# Side-chain swaps in a minibinder against a probable glutathione peroxidase

The starting design was an 86-residue minibinder that laid helices 1 and 4 across the surface loops of a probable phospholipid hydroperoxide glutathione peroxidase from Encephalitozoon cuniculi.

Target sequence: MERGMESEAFYGLSARGWDGSEVSLGSFRGCVIMIANVASSCKFAESNYKSFAGLLDKFYRKGLRILLFPCNQYLGQESRPIEEIRGEVSKKYSDRFVVFDKVDVFGKGAHPVFRHLVNTKNGKGRLGNFIKWNFTKFLVDRKGCVVKRFGPSDIVKEDDENLLRSIEDGENGMQNS

Starting binder: LHFNPNWSPDIKRRLAKLWAEFAEALIEETTDPEEKAVLEEVLRAARSGDLNELERALNNYRRKFPGRPFARVIRDVGAFLARQLQ

Helix 1 covered the target's Tyr74, Leu75, Phe106 and Phe130. Helix 4 ran from target Leu127 past Lys132 and Trp133 to Phe44, near which binder Gln84 hydrogen-bonded to the target backbone. All structures and effects on binding were computed, not measured. Each mutant carried swaps in the binder and was compared with the baseline, the best design up to that point.

## Glutamate 21 to glycine, glutamate 29 to lysine, arginine 72 to histidine

Predicted binding was improved, and this mutant became the baseline. Gly21 largely gave up the glutamate's contact with target Phe106, His72 rested on target Leu127 as arginine had, and position 29 made no lasting contact. These contacts did not explain the gain.

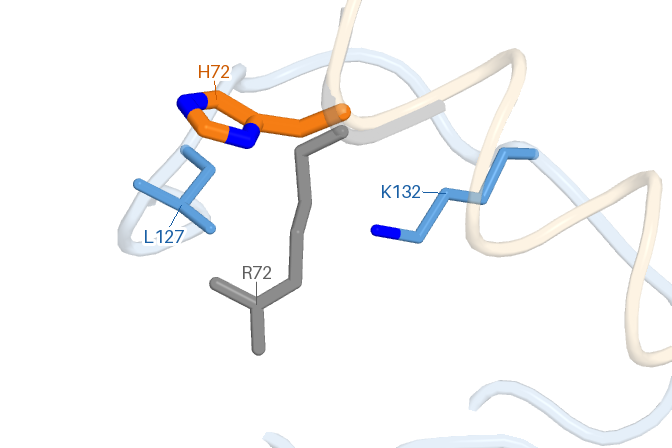
Arginine 72 to histidine, with the old side chain gray, the new one orange, and target Leu127 and Lys132 blue. Here and below, any dashes link polar atoms that lie close in one sampled model; the text follows the consensus of the predictions, so the two can differ.

## Proline 69 to glutamate, leucine 81 to isoleucine

The pair was computed to be favorable and was carried forward. Proline had only grazed the target, whereas Glu69 lay against target Gly128 and hydrogen-bonded to the backbone of Asn129 and Phe130, plausibly anchoring helix 4. Ile81 kept target Trp133 but left Leu75.

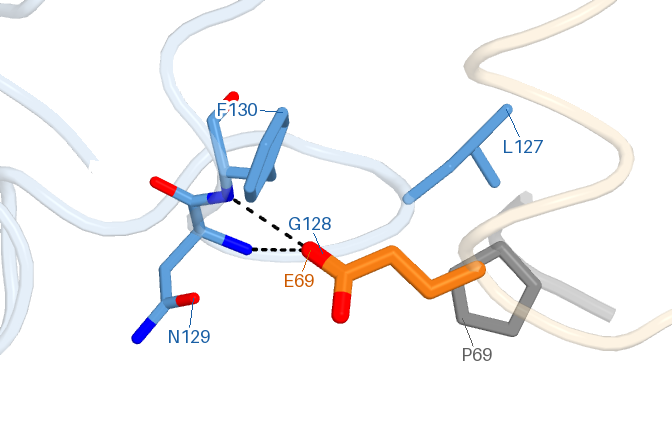
Proline 69 to glutamate beside target Leu127 through Phe130.

## Leucine 18 to phenylalanine, alanine 25 to threonine

The predicted effect was strongly negative. Phe18 met target Tyr74 and Leu75 as leucine had, and Thr25 added target Gly107, but binder Phe22 lost Tyr74. Extra bulk may have crowded this face of helix 1.

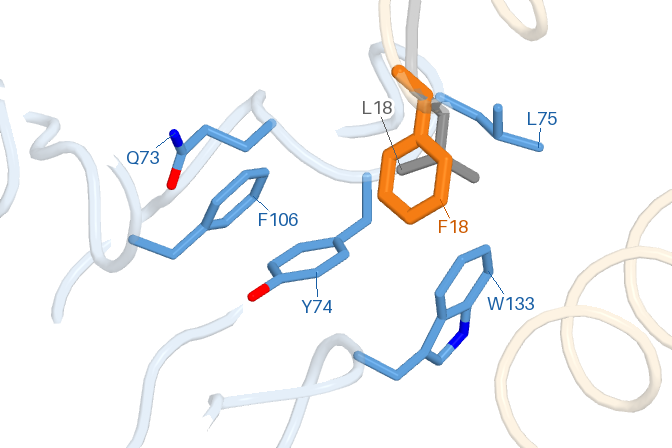
Leucine 18 to phenylalanine near target Tyr74, Leu75 and Phe106.

## Valine 73 to tryptophan, valine 77 to tryptophan

Predicted binding was greatly reduced. Trp73 gained a hydrogen bond to the backbone of target Leu127, and Trp77 traded target Trp133 for Pro152. Helix 1 lost contacts with target Leu75 and Phe130, suggesting that two large rings disturbed a fit that compact valines allowed.

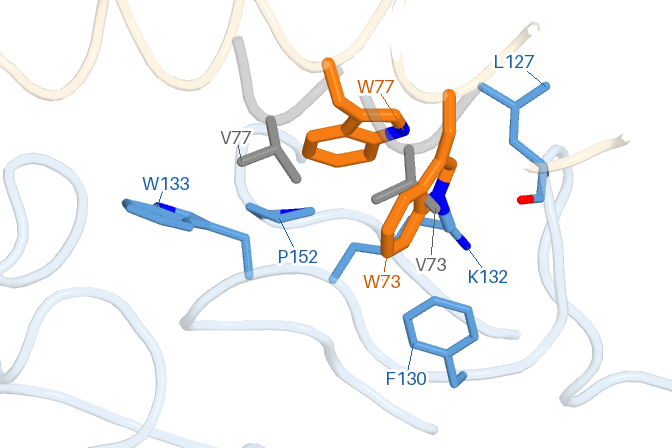
Valines 73 and 77 to tryptophan near target Leu127, Lys132 and Trp133.

## Phenylalanine 22 to alanine, glutamate 69 to lysine

This mutant was computed to be highly unfavorable, and its pose shifted. Of three target aromatics, Ala22 retained only Phe106. Lys69, whose side chain cannot accept hydrogen bonds, lost the links to the backbone of target Asn129 and Phe130. Either loss could have been responsible.

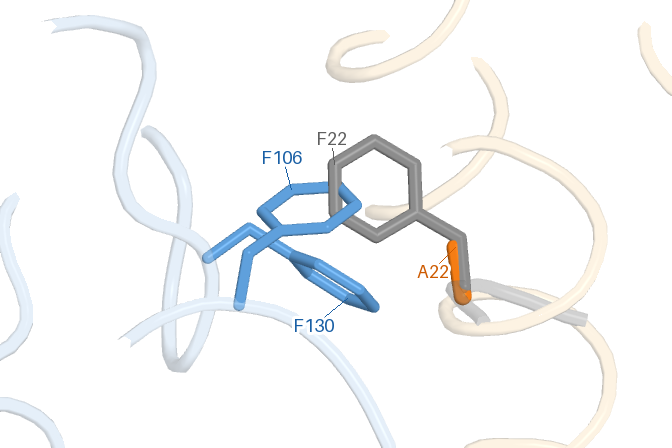
Phenylalanine 22 to alanine near target Phe106 and Phe130, with the old binder overlaid on the new pose.

## Leucine 26 to isoleucine, arginine 75 to tryptophan, isoleucine 81 to methionine

Together these swaps had a negative predicted effect. Ile26 and Met81 still met target Phe130 and Trp133, respectively, while Trp75 lost arginine's faint contact with target Leu127. The contacts offered no clear cause.

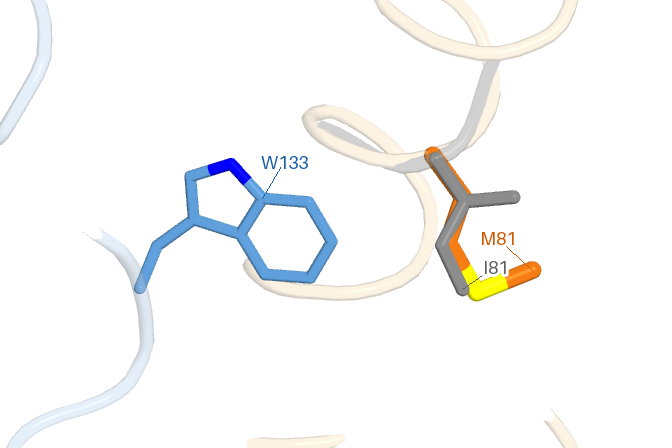
Isoleucine 81 to methionine beside target Trp133.

## Leucine 18 to phenylalanine, arginine 75 to leucine, glutamine 84 to asparagine

Predicted binding was sharply reduced, and the binder could not be placed reliably. Asparagine may have been too short for glutamine's bonds to target Ser41 and Lys43, though Phe18 had also appeared in an earlier unfavorable mutant.

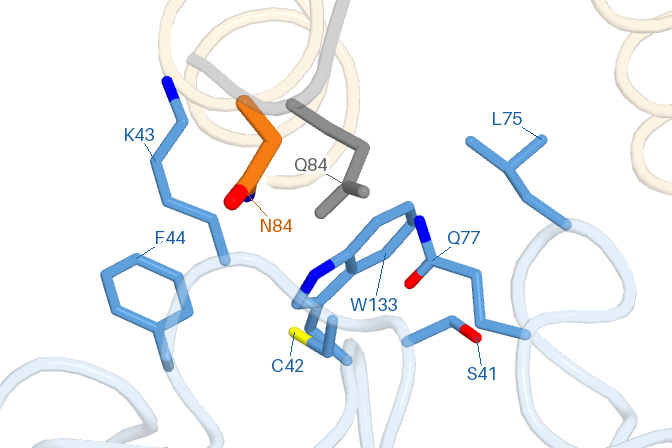
Glutamine 84 to asparagine with target Ser41, Lys43 and Gln77.

## Leucine 18 to tyrosine, histidine 72 to valine

The predicted effect was large and negative. The pose was too uncertain to show what became of Leu18's contacts with target Tyr74 and Leu75, or His72's with Leu127. Every mutant with an aromatic residue at 18 fared badly, hinting at limited room, although none isolated that swap.

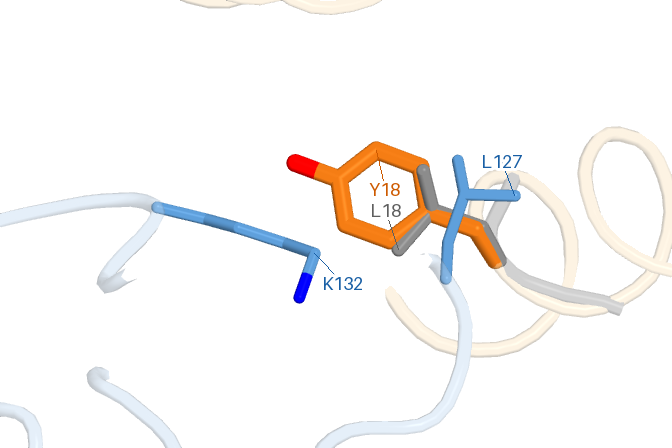
Leucine 18 to tyrosine, with the old binder overlaid on the new pose and target Leu127 and Lys132 drawn.

## Leucine 15 to valine, leucine 26 to phenylalanine, lysine 29 to glutamate

Predicted binding was slightly improved, making this the new baseline. Phe26 took over leucine's contact with target Phe130, Val15 drew back from target Leu75, and restoring Glu29 removed a hydrogen bond to target Asn129. Packing between the two rings may have just outweighed those losses.

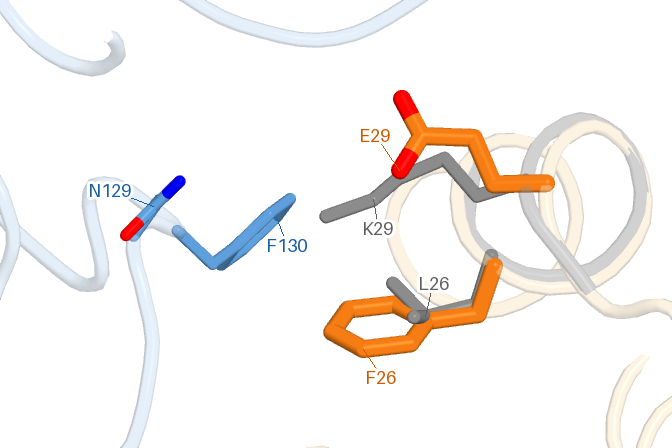
Leucine 26 to phenylalanine and lysine 29 to glutamate near target Asn129 and Phe130.

## Valine 15 to glutamate, glycine 21 to valine, arginine 83 to methionine

The combination was computed to be unfavorable. Val21 reached target Phe106 and Met83 kept Phe44, while Glu15 remained marginal to target Leu75. Binder Arg14, Leu18 and Val77 each lost a contact, which perhaps mattered more.

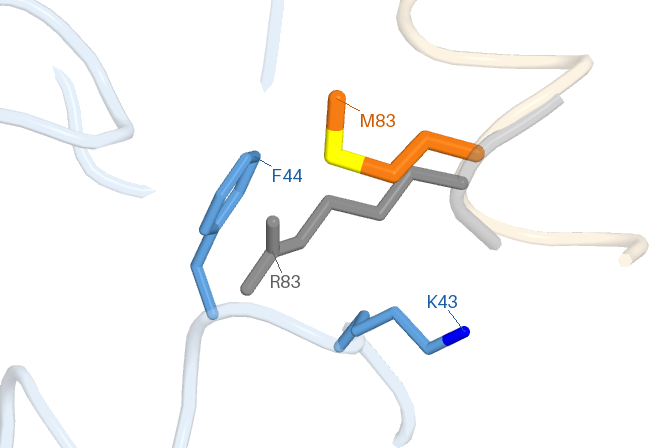
Arginine 83 to methionine beside target Lys43 and Phe44.

## Glycine 21 to tryptophan, histidine 72 to valine, phenylalanine 80 to serine

These swaps reduced predicted binding. Trp21 gained target Gln73 and Phe106, and Val72 stayed on Leu127. Ser80 kept target Trp133 but lost Phe44 and Pro152, so uncovering this nonpolar patch was a likely cost.

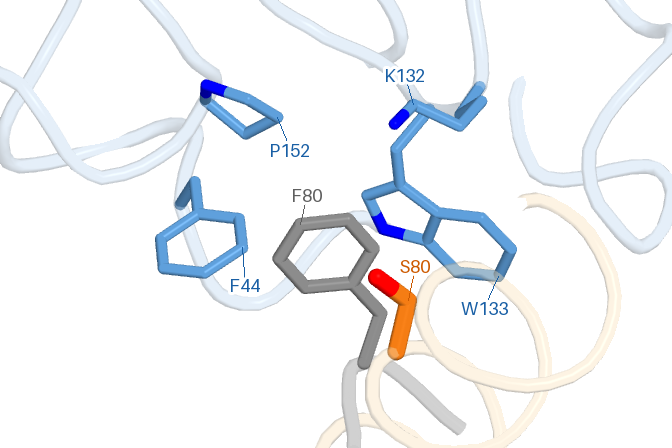
Phenylalanine 80 to serine near target Phe44, Trp133 and Pro152.

## Arginine 83 to valine, glutamine 84 to glutamate

Predicted binding was essentially unchanged. Val83 only brushed target Phe44. Glu84, similar in shape to glutamine but lacking its amide donor, lost the hydrogen bond to target Ser41, kept those to Lys43 and Gln77, and added contact with Trp133.

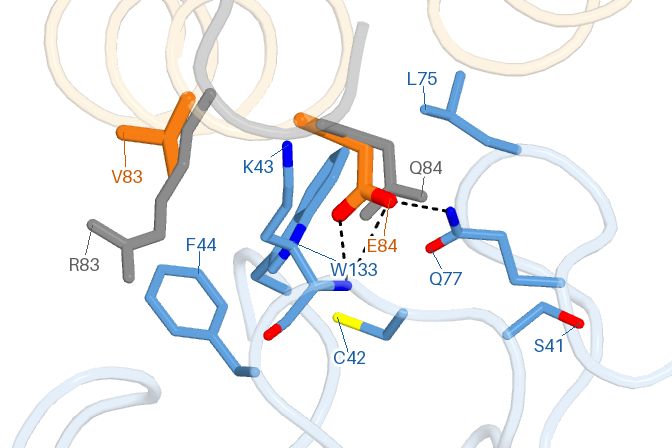
Arginine 83 to valine and glutamine 84 to glutamate near target Lys43, Phe44 and Gln77.

## Glycine 21 to phenylalanine, glutamate 69 to serine, glutamine 84 to tryptophan

Here the predicted effect was strongly negative. Although Phe21 reached target Gln73 and Phe106, Ser69 and Trp84 made none of their predecessors' hydrogen bonds, probably loosening both ends of helix 4.

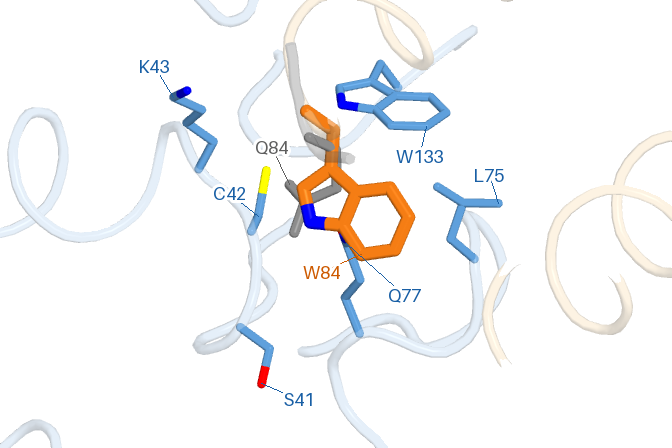
Glutamine 84 to tryptophan near target Lys43, Leu75 and Gln77.

## Phenylalanine 22 to isoleucine, arginine 62 to methionine, aspartate 76 to glutamate

This mutant was computed to be roughly neutral. Ile22 lost target Tyr74 but still covered Phe106 and Phe130. Glu76 preserved the salt bridge to target Lys132, and position 62, on helix 3, stayed out of the interface.

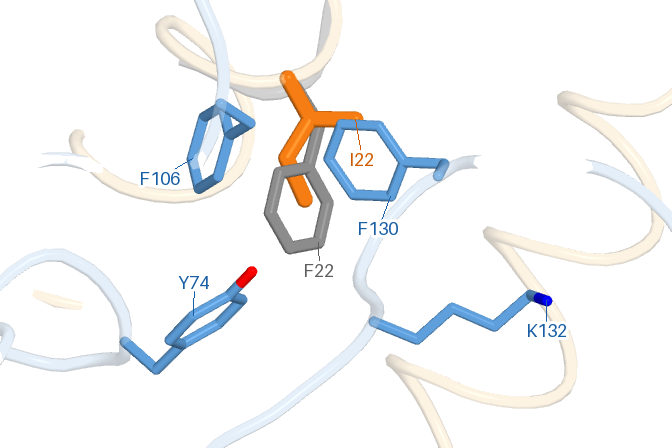
Phenylalanine 22 to isoleucine near target Tyr74, Phe106 and Phe130.

## Glycine 21 to serine, phenylalanine 22 to methionine

The pair left predicted binding about the same. Ser21 touched target Phe106, and Met22 retained Tyr74, Phe106 and Phe130, suggesting that a flexible nonpolar chain could stand in for the ring.

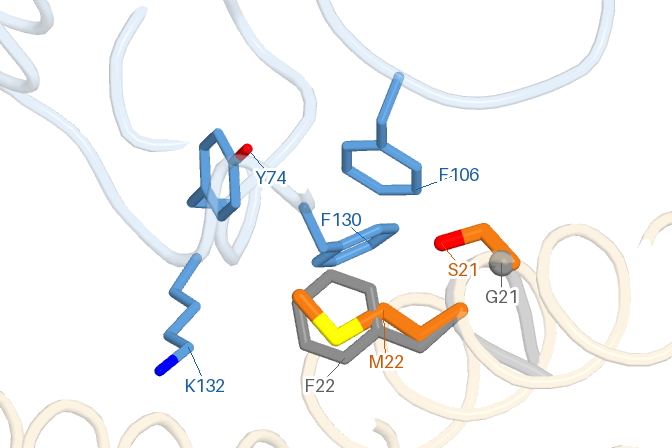
Glycine 21 to serine and phenylalanine 22 to methionine near target Tyr74, Phe106 and Phe130.

## Glycine 21 to methionine, arginine 83 to tryptophan, glutamine 84 to tyrosine

Predicted binding was reduced. Met21 and Tyr84 both broadened their contacts, and Trp83 kept target Phe44. However, binder Phe22 lost target Tyr74, and Glu69 lost target Gly128 and Asn129, so local bulk may have strained the fit elsewhere.

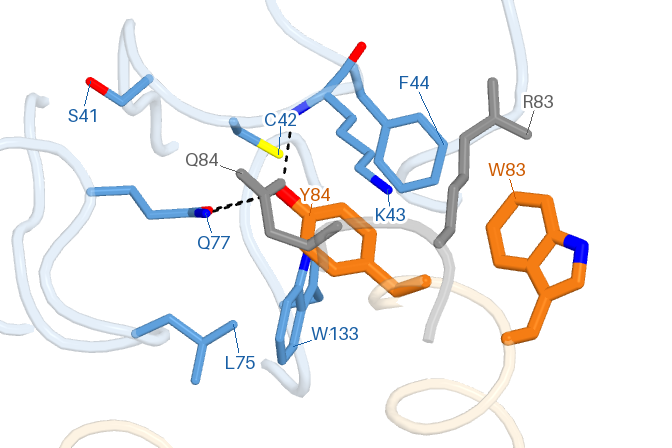
Arginine 83 to tryptophan and glutamine 84 to tyrosine near target Lys43, Phe44 and Trp133.

## Phenylalanine 26 to alanine, glutamine 84 to glutamate

The predicted effect was negligible. Ala26 scarcely reached target Phe130, but binder Ala25 and Glu29 now met that ring, possibly compensating. Glu84 again held target Lys43 and Gln77 without Ser41.

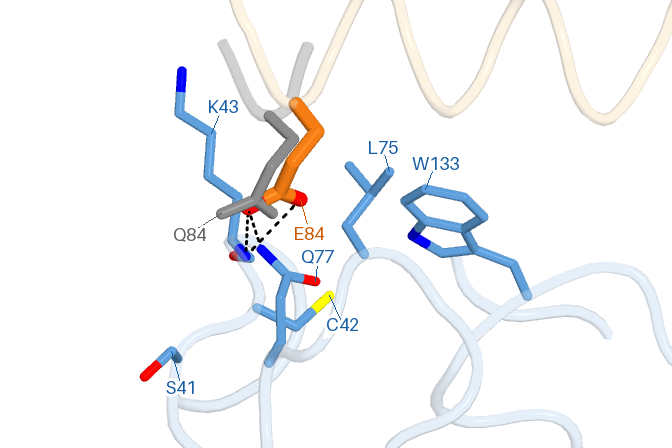
Glutamine 84 to glutamate near target Ser41, Lys43 and Gln77.

## Glutamate 28 to serine, glutamate 69 to glutamine, valine 77 to isoleucine

These swaps were computed to be unfavorable. Gln69 kept the hydrogen bonds to the target backbone, Ile77 kept valine's contacts, and Ser28 lost only a glancing contact with target Lys108. The contacts left this unexplained, though removing two negative charges near a lysine-bearing surface might have contributed.

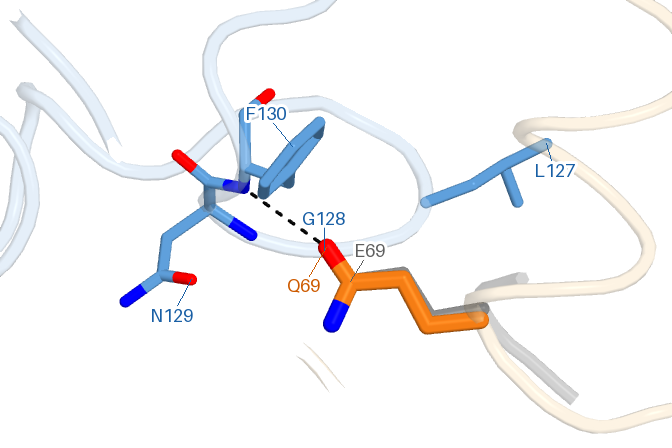
Glutamate 69 to glutamine beside target Leu127 through Phe130.

## The best design and what the target favored

The best design was the baseline set by the swaps at 15, 26 and 29. It differed from the start by Val15, Gly21, Phe26, Glu69, His72 and Ile81, and its predicted binding was greatly improved, with a confidently modelled interface.

Final binder: LHFNPNWSPDIKRRVAKLWAGFAEAFIEETTDPEEKAVLEEVLRAARSGDLNELERALNNYRRKFPGREFAHVIRDVGAFIARQLQ

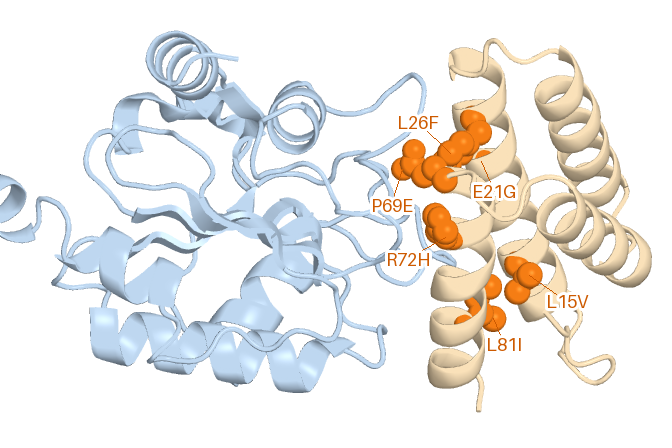
The final complex, with the target pale blue, the binder pale orange and side chains that differ from the start as orange spheres.

Because swaps came in groups, preferences at single positions remained inferences. On helix 4, the predictions favored two polar anchors: glutamate at 69 for the backbone of target Asn129 and Phe130, and glutamine or glutamate at 84 for target Lys43 and Gln77. Between these they favored compact valines at 73 and 77, an acid at 76 for target Lys132, and phenylalanine at 80 across target Phe44, Trp133 and Pro152.

On helix 1, they favored leucine at 18 and a sizeable nonpolar residue at 22 against the target's aromatics, alongside Arg14, which bonded to the target backbone and was never varied. The predictions argued against rings at 18 or 84, paired tryptophans at 73 and 77, very small residues at 22 or 80, and replacing Glu69.